The starting design is an 86-residue minibinder that lies against a bacterial CMP deaminase, mainly through two helices.

Target sequence: MAAVIRFSQLNFERQTGGPFAAGVFERDSGRLVVIGVNRVLPMNCSSAHAEVMALSVAQQLLGAWDLGGPGLPAHQLVVNWRPCIMCYGAVIWSGVRSLVIAGSGPELEEITGFDEGPVPAGWAGELRHRGIEVIDGVLREEARAVFEAFRASGNIVYNARQG

Starting design: LKPENRSESIAFLKALKGGIEFVNRKVAEGKLSYFALYRLHDITDLETSYVIKTFKNSEDEKIQELYNAVMSLKEEFLRLFYYEIQ

This is the structural model for those sequences.
Amino acid sequence: MAAVIRFSQLNFERQTGGPFAAGVFERDSGRLVVIGVNRVLPMNCSSAHAEVMALSVAQQLLGAWDLGGPGLPAHQLVVNWRPCIMCYGAVIWSGVRSLVIAGSGPELEEITGFDEGPVPAGWAGELRHRGIEVIDGVLREEARAVFEAFRASGNIVYNARQG
Amino acid sequence: LKPENRSESIAFLKALKGGIEFVNRKVAEGKLSYFALYRLHDITDLETSYVIKTFKNSEDEKIQELYNAVMSLKEEFLRLFYYEIQ
Repeated sequence: MAAVIRFSQLNFERQTGGPFAAGVFERDSGRLVVIGVNRVLPMNCSSAHAEVMALSVAQQLLGAWDLGGPGLPAHQLVVNWRPCIMCYGAVIWSGVRSLVIAGSGPELEEITGFDEGPVPAGWAGELRHRGIEVIDGVLREEARAVFEAFRASGNIVYNARQG
Repeated sequence: LKPENRSESIAFLKALKGGIEFVNRKVAEGKLSYFALYRLHDITDLETSYVIKTFKNSEDEKIQELYNAVMSLKEEFLRLFYYEIQ
């Protein structure tokens, strides 16, 4: 988690994306597969979220669309906050066995102003029902501090339909 | 946000070292799409820029050892990357 939080802050300080990062790890060994960061603005790509970047590249590195496929170790996705509605779907279909987040409350939207879209009630239960462990509250205050720093920086919040 | 203690810094650098070692093996296999290659170039650049900013001037012997290993792995990554995209 600490590395993910560091990259979430660095990403907007370099003006290369939003305050979001994700990492794909082997769950049991803790070995890093790849880090992903938000690239929506630099890539002109609304789906270039940290989670989608990390999962897509990890799947390429492993040569497998299913990170829980035959002969593969269990994988976890580590993200600085609860995934938005789009990335929630990406997690479901990725084959990860674990999602680790710093927080899941309204703080992301309240502090930053980003629109995370709708999230179903019981979203964590839906992941657990599919065999995806959800670990919440890992370094929550550190992740929250990155959102405060982002707000104080005056960086652009890229919500759609701004015209 | 910055790395605050020695133990956390060592764990981070070890994770990054292992990550770039794995990436270099996979790039060398020659089976990655240009999408993956360019994403790995982008993230490896971000990772090592942070490592330089944070650890280049550390006086800790273990941190410097890991720093040098990460920077050497970045050089190898660039060699593999440019071979693959030409």

The binder's first helix and following loop gather around target Q60 and L61. Its second helix runs from target S56 and V57, across I35 and V37, to F7, L10 and R14. Its N-terminal loop touches target I5, R6 and Q9. Nothing here is measured in a lab: structures and outcomes alike are computed. Substitutions always name binder residues.

## Design 1: K2R

True or false: K2R weakens binding.

Prediction: False; it binds about as well. Loop residue K2 grazes target R6. Arginine gains a backbone hydrogen bond there, but binder L1 and Y50 each lose a hydrogen bond, perhaps cancelling the gain. The start remains the working design.

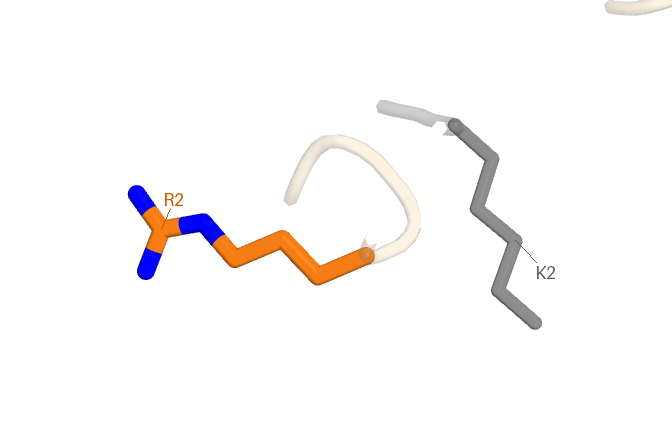
K2R, with the old binder overlaid on the new pose: old side chain gray, new orange, and no target residue (otherwise blue) near enough to draw. Dashes in these pictures mark polar contacts in a single prediction; the text follows the consensus of the predictions, so the two can differ.

## Design 2: A15M

Does A15M reduce affinity?

Prediction: No, affinity seems to increase. In the first helix, alanine hardly reaches target L32. Methionine's longer, flexible chain meets target A3, F25 and L32, probably filling a hydrophobic gap. This becomes the working design.

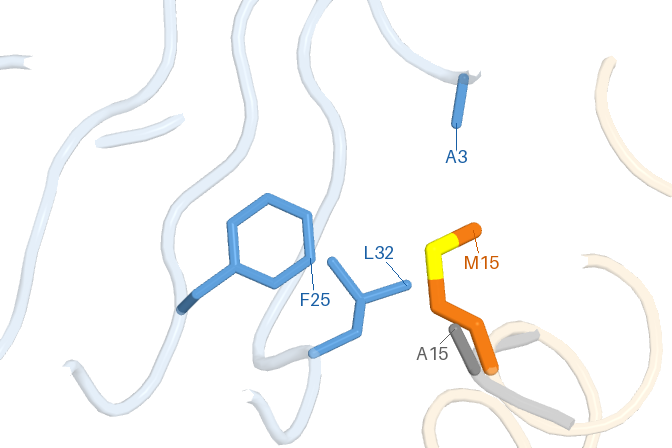
A15M with target A3, F25 and L32.

## Design 3: G19S and S49A

Could G19S with S49A boost binding?

Prediction: Yes, it likely does. In the first helix, serine at 19 rests against target L32, which glycine only brushed, and hydrogen-bonds to target V33's backbone. In the second, alanine at 49 gives up a hydrogen bond to target R14, and binder D45 and L46 lose touch with R14 too. Neither substitution can be credited alone; both carry forward.

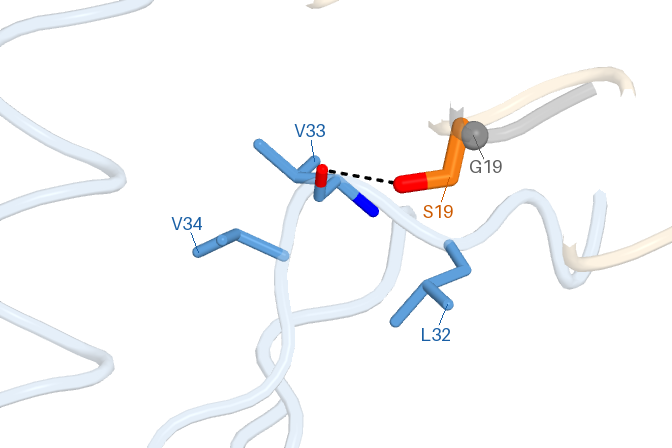
G19S with target L32, V33 and V34.

## Design 4: Y50E

Y50E: keep or toss?

Prediction: Toss; binding worsens sharply. On the second helix, tyrosine covers target R6, F7 and L10 and hydrogen-bonds to R6. Glutamate forms a salt bridge with R6 but loses F7. The charge pair apparently cannot replace a broad aromatic face.

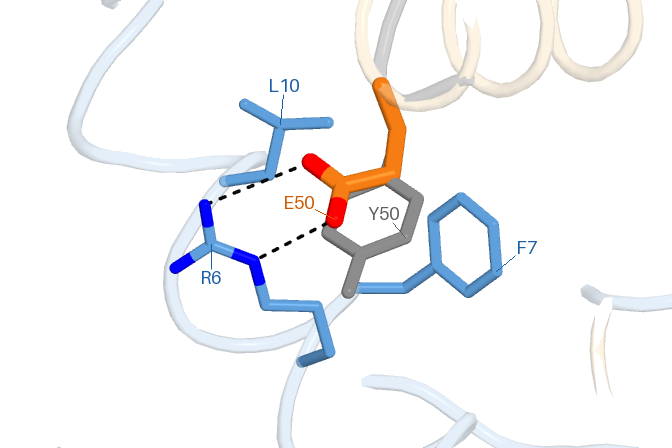
Y50E with target R6, F7 and L10.

## Design 5: K2R and A36V

True or false: K2R with A36V binds less well than the working design.

Prediction: True, so both are dropped. Arginine again gains a backbone hydrogen bond to target R6. In the second helix, valine touches target Q60 as alanine did, but binder V23 loses target L61 and binder F35 loses target S56. Branched valine may crowd this spot, though it is never tried alone.

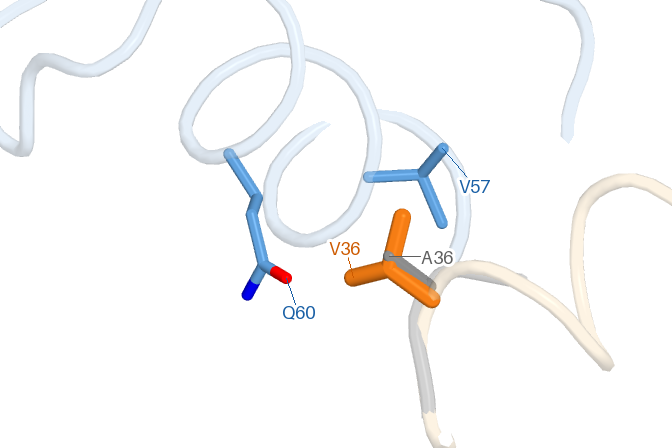
A36V with target V57 and Q60.

## Design 6: L1V

Does L1V reduce affinity?

Prediction: No, affinity seems steady. The terminal leucine touches target I5 and R6; shorter valine keeps only R6, suggesting the I5 contact adds little. The working design keeps leucine.

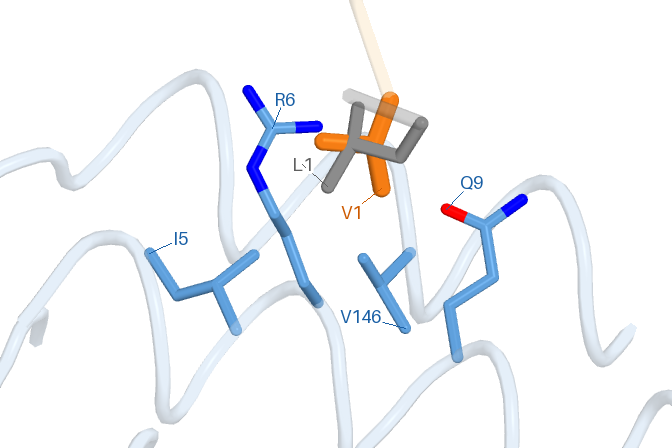
L1V with target I5, R6, Q9 and V146.

## Design 7: D42Q

Could D42Q strengthen binding?

Prediction: No, it likely weakens it. This second-helix aspartate forms a salt bridge with target R39. Neutral glutamine still touches that arginine but cannot balance its charge, and new packing elsewhere seems not to compensate. D42 stays.

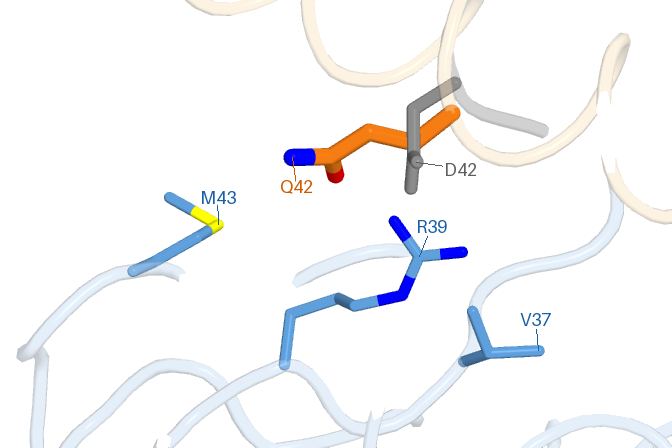
D42Q with target V37, R39 and M43.

## Design 8: K53F

K53F: keep or toss?

Prediction: Toss; binding is far worse. Further along the second helix, lysine pairs with target E13. Phenylalanine has no charge to offer, a plausible cause, but the model cannot place this binder reliably, so its new contacts are unknown.

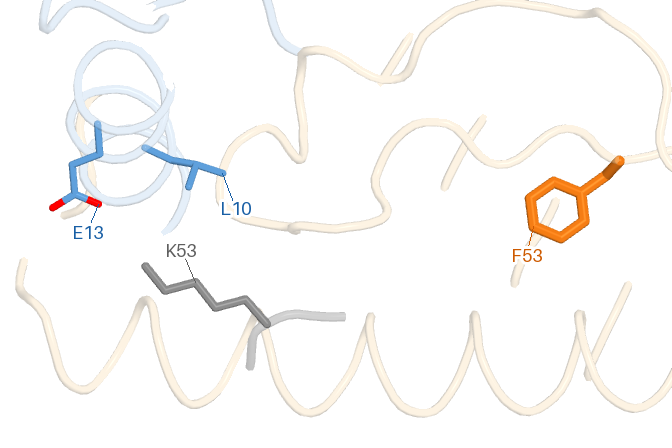
K53F overlaid on the earlier design's pose, with target L10 and E13.

## Design 9: S19G and Y50D

True or false: S19G with Y50D weakens binding.

Prediction: True, by a wide margin, and neither is kept. Glycine forfeits serine's hydrogen bond to target V33 and most contact with target L32. Aspartate keeps target L10 and forms a salt bridge with target R14, but abandons R6 and F7. This echoes Y50E, although either substitution could contribute.

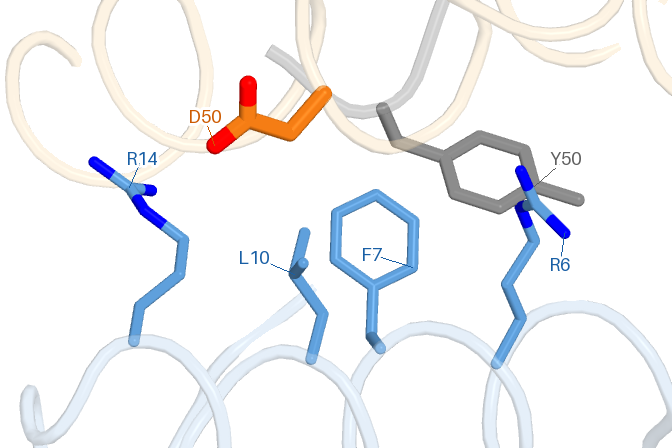
Y50D with target R6, F7, L10 and R14.

## Design 10: E4L and F35W

Does E4L with F35W reduce affinity?

Prediction: No, affinity seems to rise. Leucine in the N-terminal loop lies against target R6, which glutamate only skimmed. In the second helix, tryptophan extends phenylalanine's contact with target S56 to M53 and V57. Greater nonpolar coverage may outweigh binder S33's lost backbone hydrogen bond to target Q60. The pair shares the credit and enters the working design.

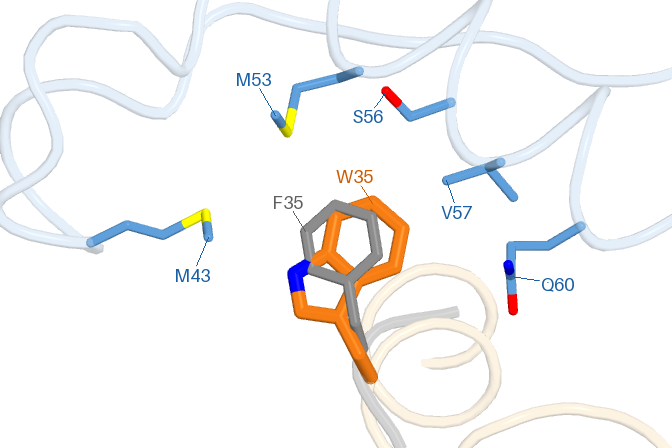
F35W with target M43, M53, S56, V57 and Q60.

## Design 11: K2R

Could K2R boost binding in this new setting?

Prediction: No, binding likely stays level. Lysine now already makes the backbone hydrogen bond to target R6. Arginine adds a salt bridge with target E142 but brings positive charge near R6, so attraction and repulsion may balance. K2 stays.

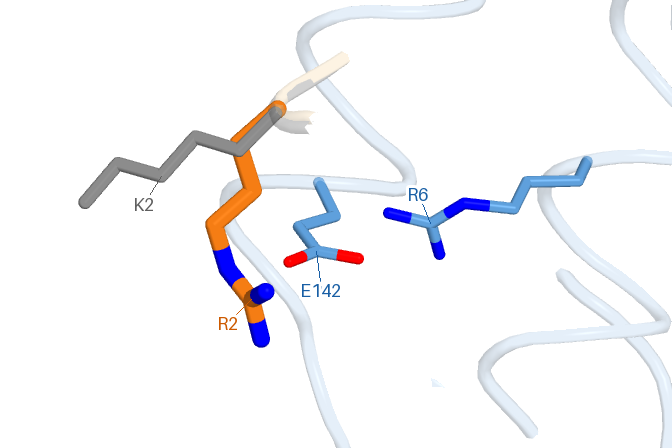
K2R with target R6 and E142.

## Design 12: R39K and Y50R

R39K with Y50R: keep or toss?

Prediction: Toss; binding falls steeply. In the working design, binder R39 on the second helix lies across target M43, M53 and V57, while Y50 covers target R6, F7 and L10. The variant has no dependable pose. Arginine at 50 might repel target R6, but the substitutions cannot be separated.

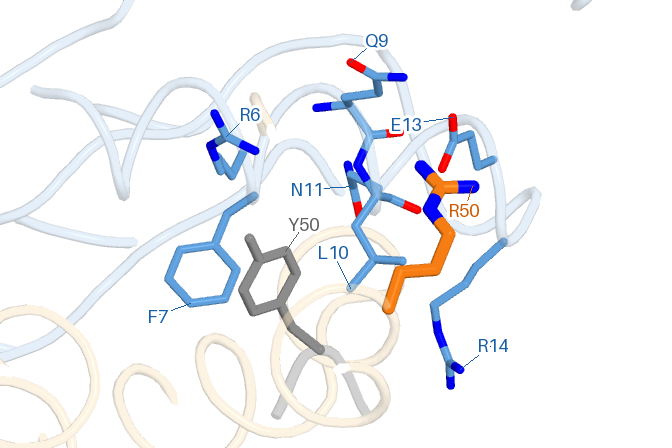
Y50R overlaid on the earlier design's pose, with target R6, F7, Q9, L10, N11, E13 and R14.

## Design 13: L1D and K26L

True or false: L1D with K26L binds less well.

Prediction: True, much less well, so both are discarded. Aspartate trades leucine's packing against target I5, R6, E142 and V146 for a salt bridge with R6. In the first helix, leucine at 26 touches target L61 as lysine did, while binder M15, L16 and F22 each lose a contact. Lost packing may explain the drop, whichever substitution causes it.

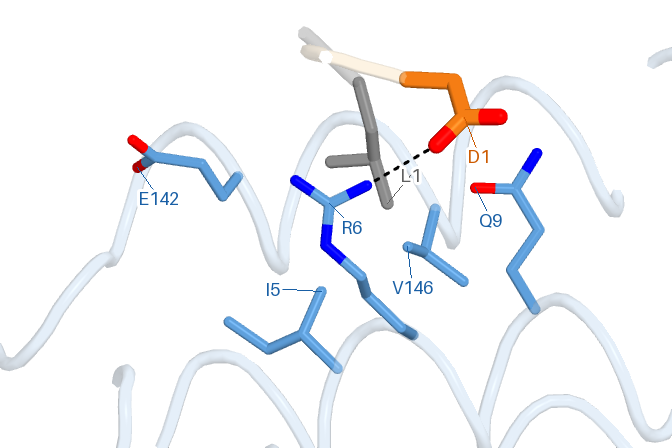
L1D with target I5, R6, Q9, E142 and V146.

## Design 14: V23I and L32M

Does V23I with L32M reduce affinity?

Prediction: No, it seems unchanged. First-helix position 23 still touches target L61, and loop position 32 still touches target Q60 and L61. Similar hydrophobic chains appear to do the same job, and the working design stands.

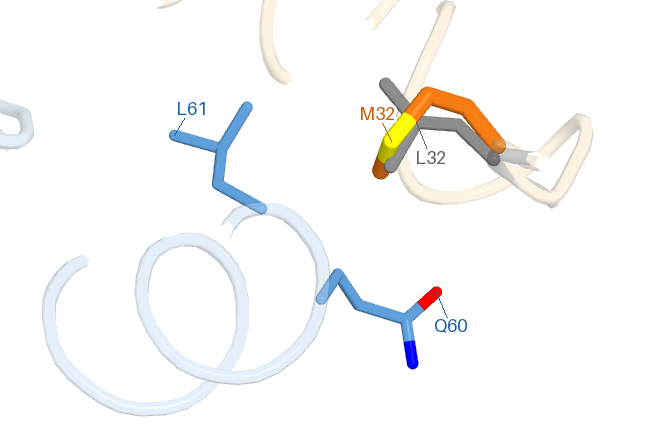
L32M with target Q60 and L61.

## Design 15: L4F

Could L4F boost binding?

Prediction: No, it likely stays level. Phenylalanine keeps leucine's contact with target R6 and adds target A2, but extra bulk in this loop seems to buy nothing. L4 stays.

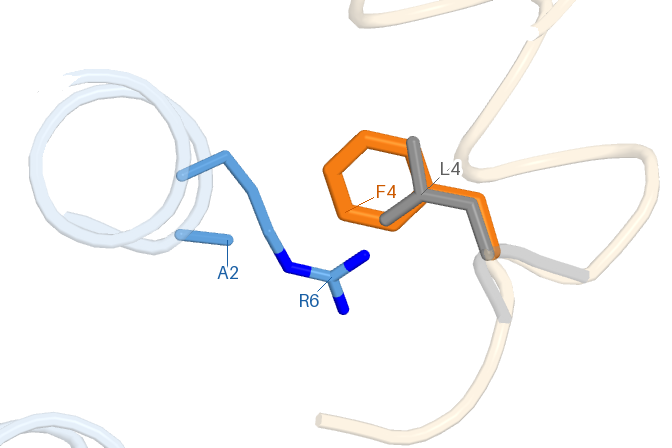
L4F with target A2 and R6.

## What the target asks of a binder

The best overall is design 10, carrying E4L, A15M, G19S, F35W and S49A. Its interface is confidently modelled, and it is predicted to bind far better than the start.

Final design: LKPLNRSESIAFLKMLKGSIEFVNRKVAEGKLSYWALYRLHDITDLETAYVIKTFKNSEDEKIQELYNAVMSLKEEFLRLFYYEIQ

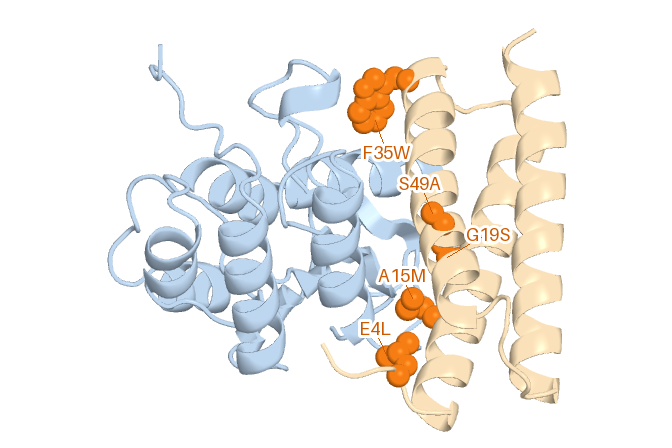
The final complex, with target pale blue, binder pale orange and side chains that differ from the start as orange spheres.

The predictions favor broad packing held by particular charge pairs. They favor a long hydrophobic chain at binder 15 for target A3, F25 and L32, tyrosine at 50 over target R6, F7 and L10, an acid at 42 facing target R39, and a base at 53 facing target E13. With support only from paired substitutions, they also favor serine at 19, alanine at 49, leucine at 4 and tryptophan at 35.

Binder positions 1, 4, 23 and 32 appear to tolerate similar hydrophobic residues, and position 2 takes lysine or arginine. The predictions discourage removing either charge pair, trading Y50's ring for a charge and, less certainly, placing an acid at 1 or valine at 36.